Client: The target is the Hpt domain-containing protein from Sunxiuqinia elliptica: MSNKKNITSYSLKTVRAFAQDDEQSLRLILQSFVSSSQENLQRLKHDLKEGDSDELAELAHKMLAMFRQLEADEIVQLLKQLEEKNTPFEQREARAQQVIPLIEQLLQEIKTSYQLH

The starting nanobody is: QVQLQESGGGLVQAGGSLRLSCAASGRTSSLYAMGWFRQAPGKEREFVAAVDLRDGSTYYADSVKGRFTISRDNAKNTVFLQMNSLKPEDTAVYYCAGKDNNALLTSGFFYSYWGKGTQVTVSS

In silico complex, binder last:
Amino acid sequence: MSNKKNITSYSLKTVRAFAQDDEQSLRLILQSFVSSSQENLQRLKHDLKEGDSDELAELAHKMLAMFRQLEADEIVQLLKQLEEKNTPFEQREARAQQVIPLIEQLLQEIKTSYQLH
Amino acid sequence: QVQLQESGGGLVQAGGSLRLSCAASGRTSSLYAMGWFRQAPGKEREFVAAVDLRDGSTYYADSVKGRFTISRDNAKNTVFLQMNSLKPEDTAVYYCAGKDNNALLTSGFFYSYWGKGTQVTVSS
Repeated sequence: MSNKKNITSYSLKTVRAFAQDDEQSLRLILQSFVSSSQENLQRLKHDLKEGDSDELAELAHKMLAMFRQLEADEIVQLLKQLEEKNTPFEQREARAQQVIPLIEQLLQEIKTSYQLH
Repeated sequence: QVQLQESGGGLVQAGGSLRLSCAASGRTSSLYAMGWFRQAPGKEREFVAAVDLRDGSTYYADSVKGRFTISRDNAKNTVFLQMNSLKPEDTAVYYCAGKDNNALLTSGFFYSYWGKGTQVTVSS
């Protein structure tokens, strides 16, 4: 299941612990994570387009908690930079453009591996 | 950060009632939902009830439907769990939990804030 050759790594160790060896519970948790993250990605793209600096930082902060639990270190570091309001918006915009495809790739790998939608 | 403090636990006879309270403090405006989980000795922590703080929707585990009611104050800083018709199998440590995301309310995976727990013991 894990393919560590992509440009971002992650672990489902924490999610599996919450699922307690139940595959149906695991799929339910992963489906909710994917759906929530897809919605957050759309909001992120919207905040970038509108130039909503405070909304962008707040959204990055909320996303950070879930990706930290997946040990997705590269995504976590980019989200930390995105949430830093002392950084000019243009720099944070560049970081957002870097993190979006990584999140999309991770979500797609999870969707494919567990046949989620 | 958000801090959660439970109260209202205790010893009660089967068929009795208890009311648990959970007070939230700190950055409470960030909370999307609050809920109750419980853990009996030797068992895994399990979902009991949750309330979506944005729209007031409530969710219950099948084992407590019709007996337990979750509610909140208008300021959304305190939630309550009214536990009626208590059974010995309801004996557990009850944890208040909070989440700041729009994901599934019935899994503890999505809850970032946890209280220390309050003991509920139902004697037969």

Consultant: All structures and outcomes here are computed rather than measured, with each effect judged by comparing predicted interfaces.

Client: Numbering each chain sequentially, what do the nanobody mutations D100L and F109Y do to binding?

Consultant: They greatly weaken predicted binding. Both lie in CDR3, the third antigen-binding loop. D100 only grazes target K62, but F109 nestles among target V15, F18, I29, Q69 and L70 and makes a backbone hydrogen bond to Q69. The variant has no reliable placement. An added hydroxyl may suit that largely oily patch poorly, though D100L could contribute.

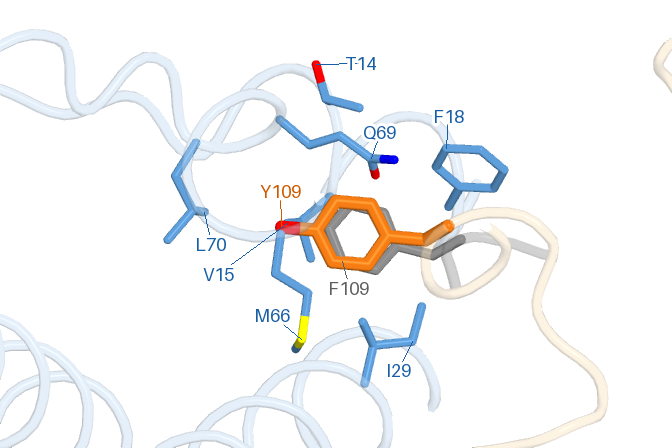
F109Y near target V15, F18, I29 and Q69, with the old side chain gray, the new one orange and target residues blue. The close-ups each come from a single predicted structure, whose polar contacts are dashed; the text counts only contacts that most of the models share.

Client: Can you tell me whether N102Y, S107V and F110D improve or worsen binding?

Consultant: They worsen it sharply in the prediction. In the starting CDR3, N102 hydrogen-bonds to target S36 and E39, S107 rests against target I29, and F110 covers target I29, S32, F33 and M66. No convincing complex emerges afterward. Burying a charge in place of F110 is a plausible cause, but the three effects cannot be separated.

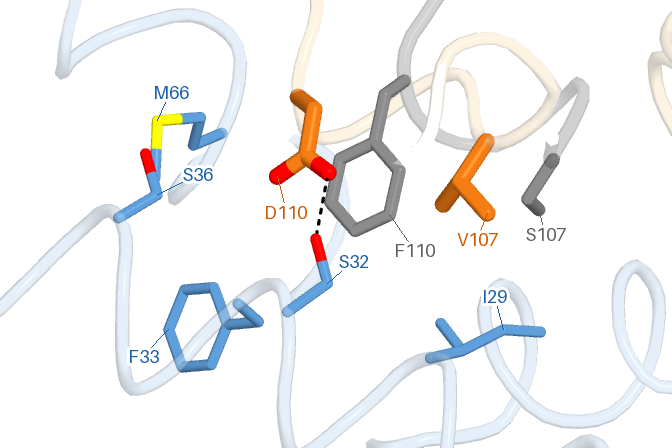
F110D and S107V with target I29, S32, F33 and M66.

Client: True or false: D100E, N101F and S112L would cost the nanobody some binding.

Consultant: False; it gains predicted binding, and this variant becomes the running best. All three CDR3 side chains grow. E100 now lies against target K62, F101 keeps the contact with target M66 and adds S36, and L112 meets target A65 and M66, where serine only brushed A65. Fuller packing probably helps, though no single mutation can take the credit.

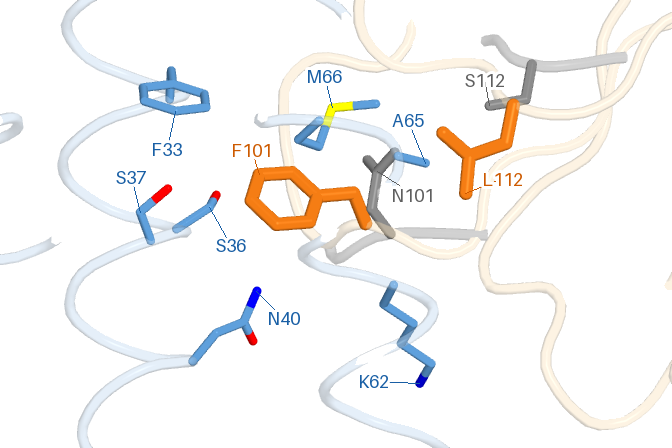
N101F and S112L with target S36, K62, A65 and M66.

Client: How do G108L and F109E affect the thermodynamic favourability of binding?

Consultant: It is expected to fall steeply. In the running best, CDR3 residue G108 skims target F18, while F109 sits against the patch around target V15, F18 and I29. The variant cannot be placed with confidence. Glutamate would bring a charge to that nonpolar surface, and leucine may crowd the loop.

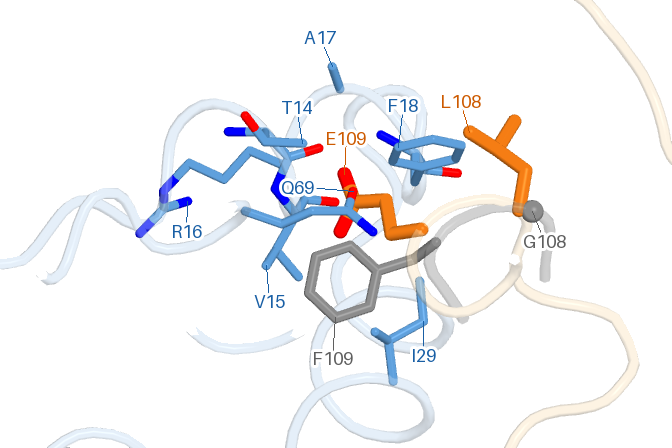
G108L and F109E with target V15, F18, I29 and Q69.

Client: Evaluate S107D: better binder, worse binder, or equivalent?

Consultant: A far worse binder, as modelled. The small, neutral serine touches target I29, and with aspartate there is no trustworthy pose to inspect. My inference is that a carboxylate loses water beside isoleucine and finds no partner to compensate.

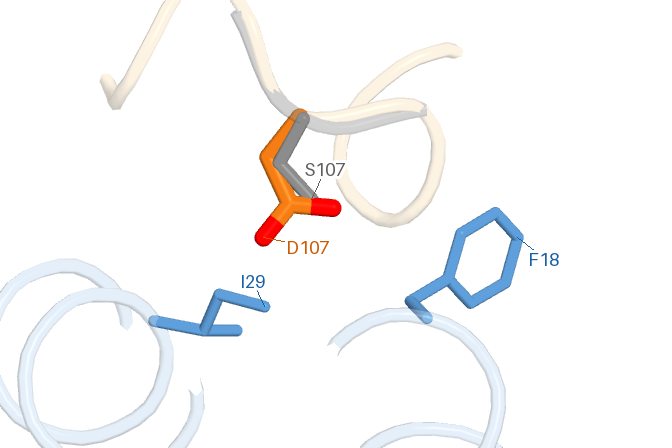
S107D with target F18 and I29.

Client: Would you label Y111F a gain, a loss, or neutral for binding?

Consultant: A predicted loss. Neither residue at this CDR3 position touches the target consistently, so direct contacts don't explain it. Elsewhere, binder E100 loses its contact with target K62, which may mean the tyrosine hydroxyl helps shape the loop.

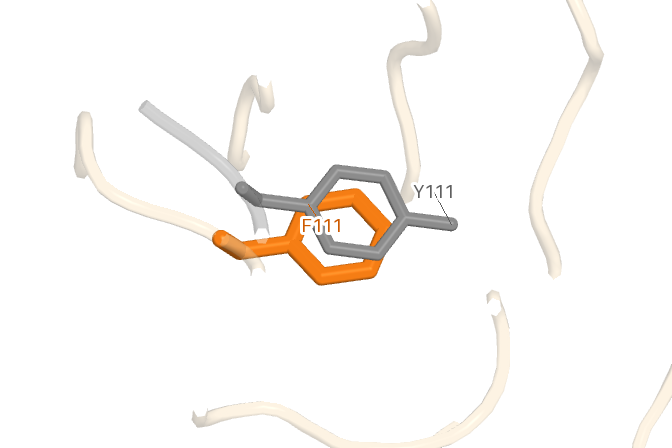
Y111F, with no target residue near enough to be drawn.

Client: What does F109Y alone do to binding?

Consultant: It severely weakens predicted binding. Phenylalanine contacts target T14, V15, F18, I29, Q69 and L70, whereas the tyrosine variant finds no dependable fit. The only difference is a hydroxyl, suggesting that the site lacks either room or a hydrogen-bond partner at the ring's tip.

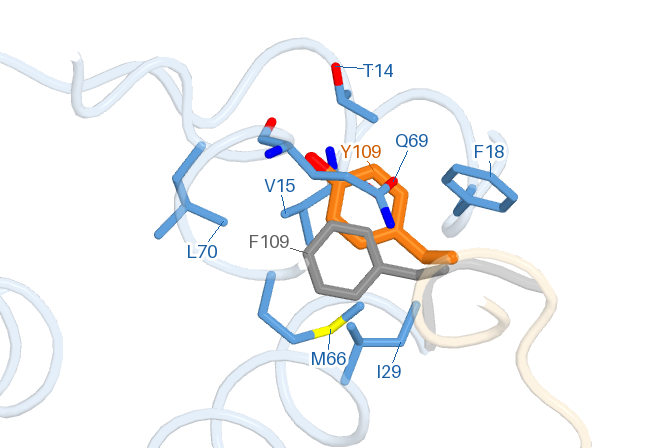
F109Y with target T14, V15, F18, I29, Q69 and L70.

Client: Do F109L, F110R and Y111F together improve or worsen binding?

Consultant: They are predicted to worsen it greatly. The rings of F109 and F110, which both touch target I29, are gone, and the bound arrangement becomes uncertain. Leucine may underfill the first site, while arginine brings a charge toward target F33 and M66. Y111F is already unfavourable alone, so the blame may be shared.

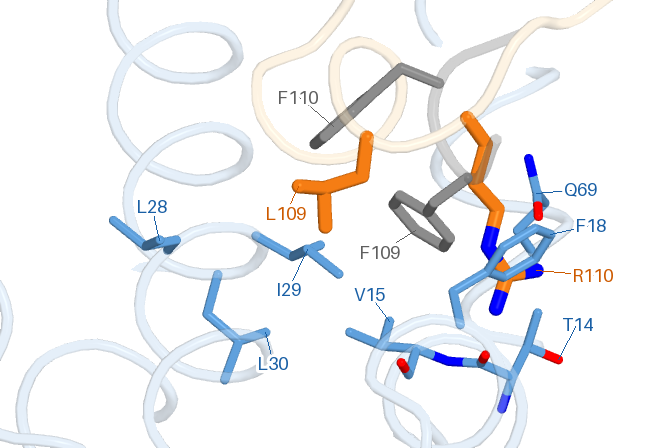
F109L and F110R with target V15, F18, I29 and Q69.

Client: True or false: F101L with N102L would cost some binding.

Consultant: True, and the computed loss is large. F101 leans on target S36 and M66, while N102 has a backbone hydrogen bond with target S36 and another hydrogen bond to E39. The variant yields no credible pose. Leucine lacks both the broad ring and the polar amide, so either mutation could matter.

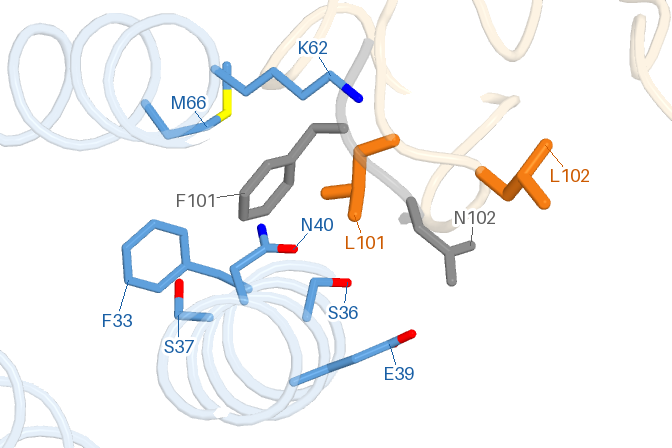
F101L and N102L with target S36, E39, N40 and M66.

Client: How is the favourability of binding affected by G108N?

Consultant: It drops a long way in the prediction. G108's faint contact with target F18 hardly explains that, and the variant's contacts are too uncertain to read. Glycine allows tight spacing and backbone angles that other residues resist, and the loop may need these to position F109.

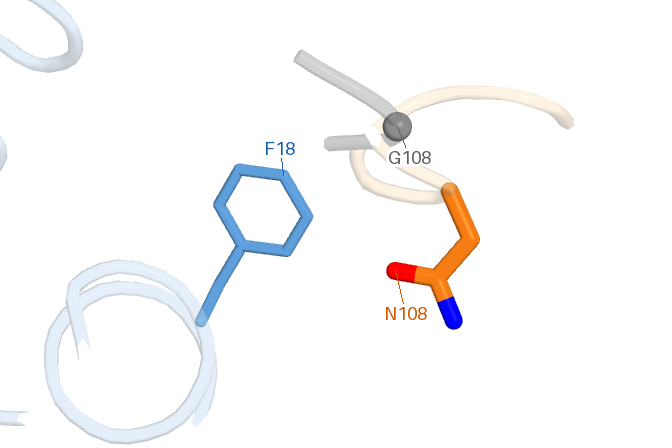
G108N beside target F18.

Client: Is the variant with F101Y and A103G a better, worse or equivalent binder?

Consultant: A better binder by prediction, and the new running best. Y101 retains target S36 and M66, adds contacts with S37, N40, K62 and M63, and hydrogen-bonds to S37 and N40. Nearby in CDR3, A103 scarcely reached target S32 and S36, but G103 forms a backbone hydrogen bond to S36. Binder F109 also gains target M66, while binder E100 slips off target K62. Polar partners appear to reward the new hydroxyl, and glycine may let the loop settle closer, but neither mutation is tested alone.

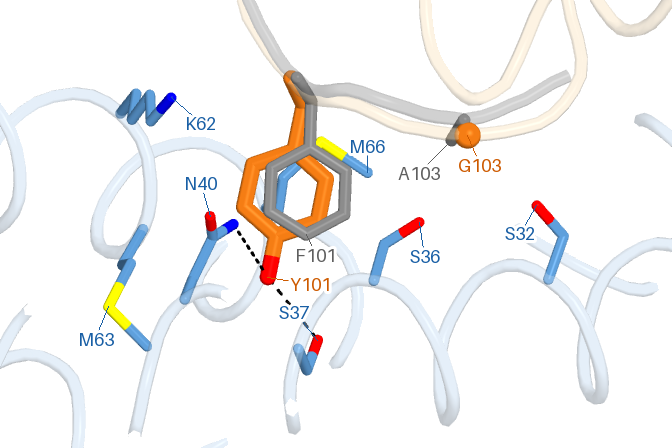
F101Y and A103G with target S36, S37, N40 and M66.

Client: Label Y101V with F110Y as gain, loss, or neutral.

Consultant: A large loss of predicted binding. V101 keeps only target K62 and M66, giving up the hydrogen bonds to S37 and N40, and binder G103 loses its bond to target S36. Y110 preserves the phenylalanine's contacts and adds hydrogen bonds to the backbone of target I29 and F33. That points toward the shrunken residue 101 as the cause, without proving Y110 harmless.

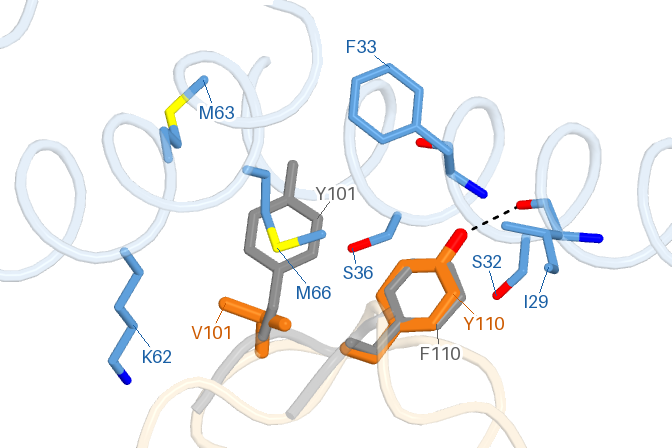
Y101V and F110Y with target I29, F33, K62 and M66.

Client: What does L112T do to binding?

Consultant: It strengthens modelled binding, so it joins the running best. L112 rests on target A65, which threonine only brushes, while binder E100 regains target K62. Less local contact doesn't itself explain a gain. Perhaps a smaller, more polar residue suits this edge of the interface and lets the loop adjust.

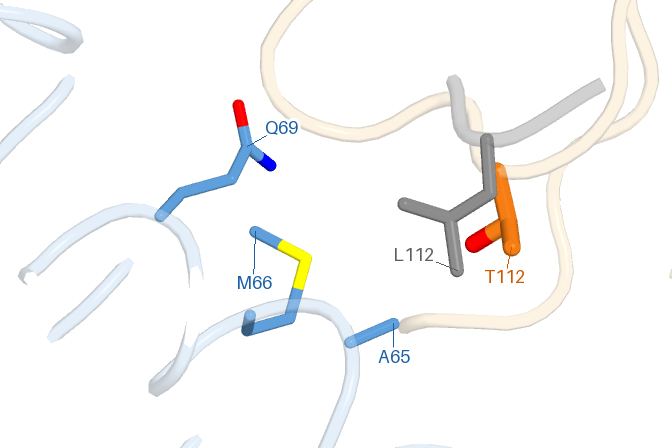
L112T with target A65, M66 and Q69.

Client: Can you tell me whether Y32W, E100S and G108Y improve or worsen binding?

Consultant: They worsen predicted binding by a wide margin. Binder Y32, in CDR1, hydrogen-bonds to target R43, and E100 hydrogen-bonds to target H61 while touching K62. No reliable complex remains. Tryptophan lacks the hydroxyl, serine has less reach, and tyrosine puts bulk at the sensitive glycine beside target F18. Any of these could contribute.

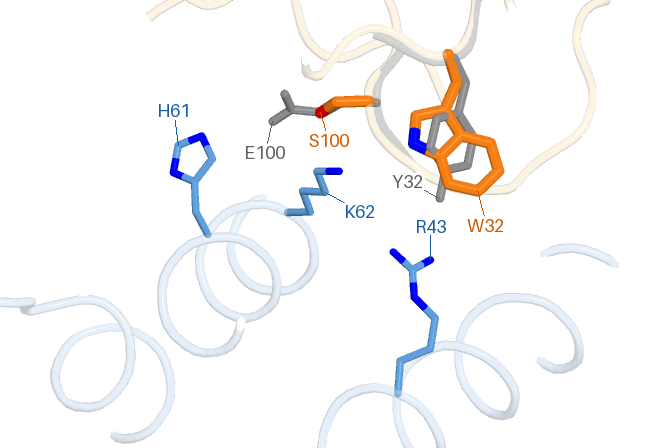
Y32W and E100S with target R43, H61 and K62.

Client: True or false: L104E, F109R and F110L would cost some binding.

Consultant: True; a heavy loss is predicted. L104, in CDR3, touches target I29 and S32, with a backbone hydrogen bond to S32. It clusters around I29 with F109 and F110, which also share target F33 and M66. The variant has no clear docking position, plausibly because two charges and a lost ring at 110 disrupt that hydrophobic cluster.

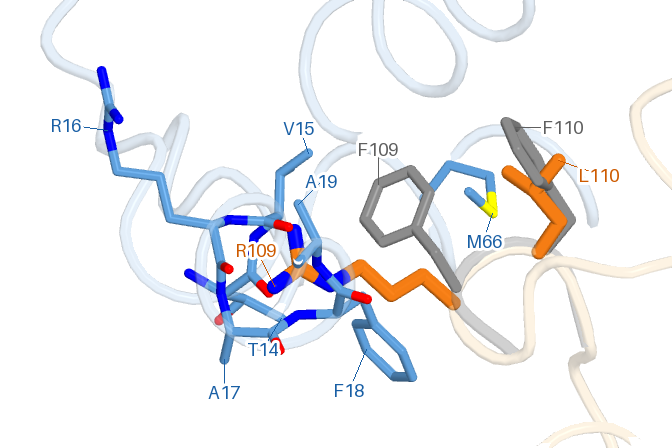
F109R and F110L with target V15, F18 and M66.

Client: Which design comes out best overall?

Consultant: The one carrying D100E, N101Y, A103G and S112T, which has a confidently modelled interface and is predicted to bind far better than the start: QVQLQESGGGLVQAGGSLRLSCAASGRTSSLYAMGWFRQAPGKEREFVAAVDLRDGSTYYADSVKGRFTISRDNAKNTVFLQMNSLKPEDTAVYYCAGKEYNGLLTSGFFYTYWGKGTQVTVSS

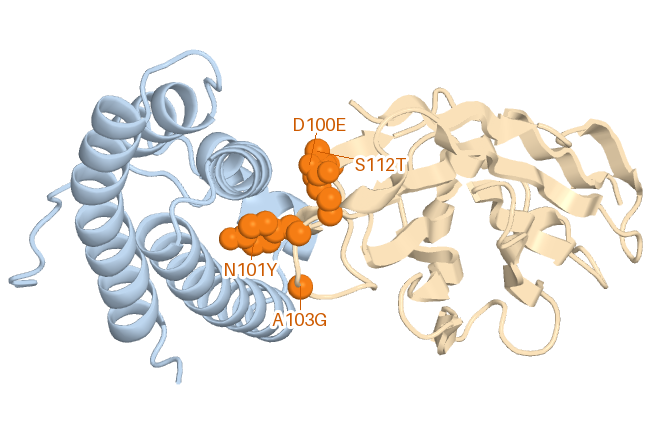
The whole final complex, with the target pale blue, the binder pale orange and side chains that differ from the start as orange spheres.

Client: What does this target want from a binder?

Consultant: The predictions favor a CDR3 that covers the hydrophobic face of the target's helices, around V15, F18, I29, F33 and M66, using binder L104, F109 and F110. Alongside, they favor hydrogen-bonding side chains: Y101 packs its ring while bonding to target S37 and N40, and N102 bonds to target S36, E39 and N40. Further support comes from binder E100 and Y113 at target H61, binder Y32 at target R43, and a salt bridge from binder R27 to target E58.

The favored loop also keeps glycine at 103 and 108, serine at 107, tyrosine at 111 and threonine at 112. The predictions argue against charges on the hydrophobic face, bulk at 108 and, less directly, losing the ring at 101. A tyrosine hydroxyl appears welcome at 101, where polar partners are within reach, but 109 is best left as phenylalanine.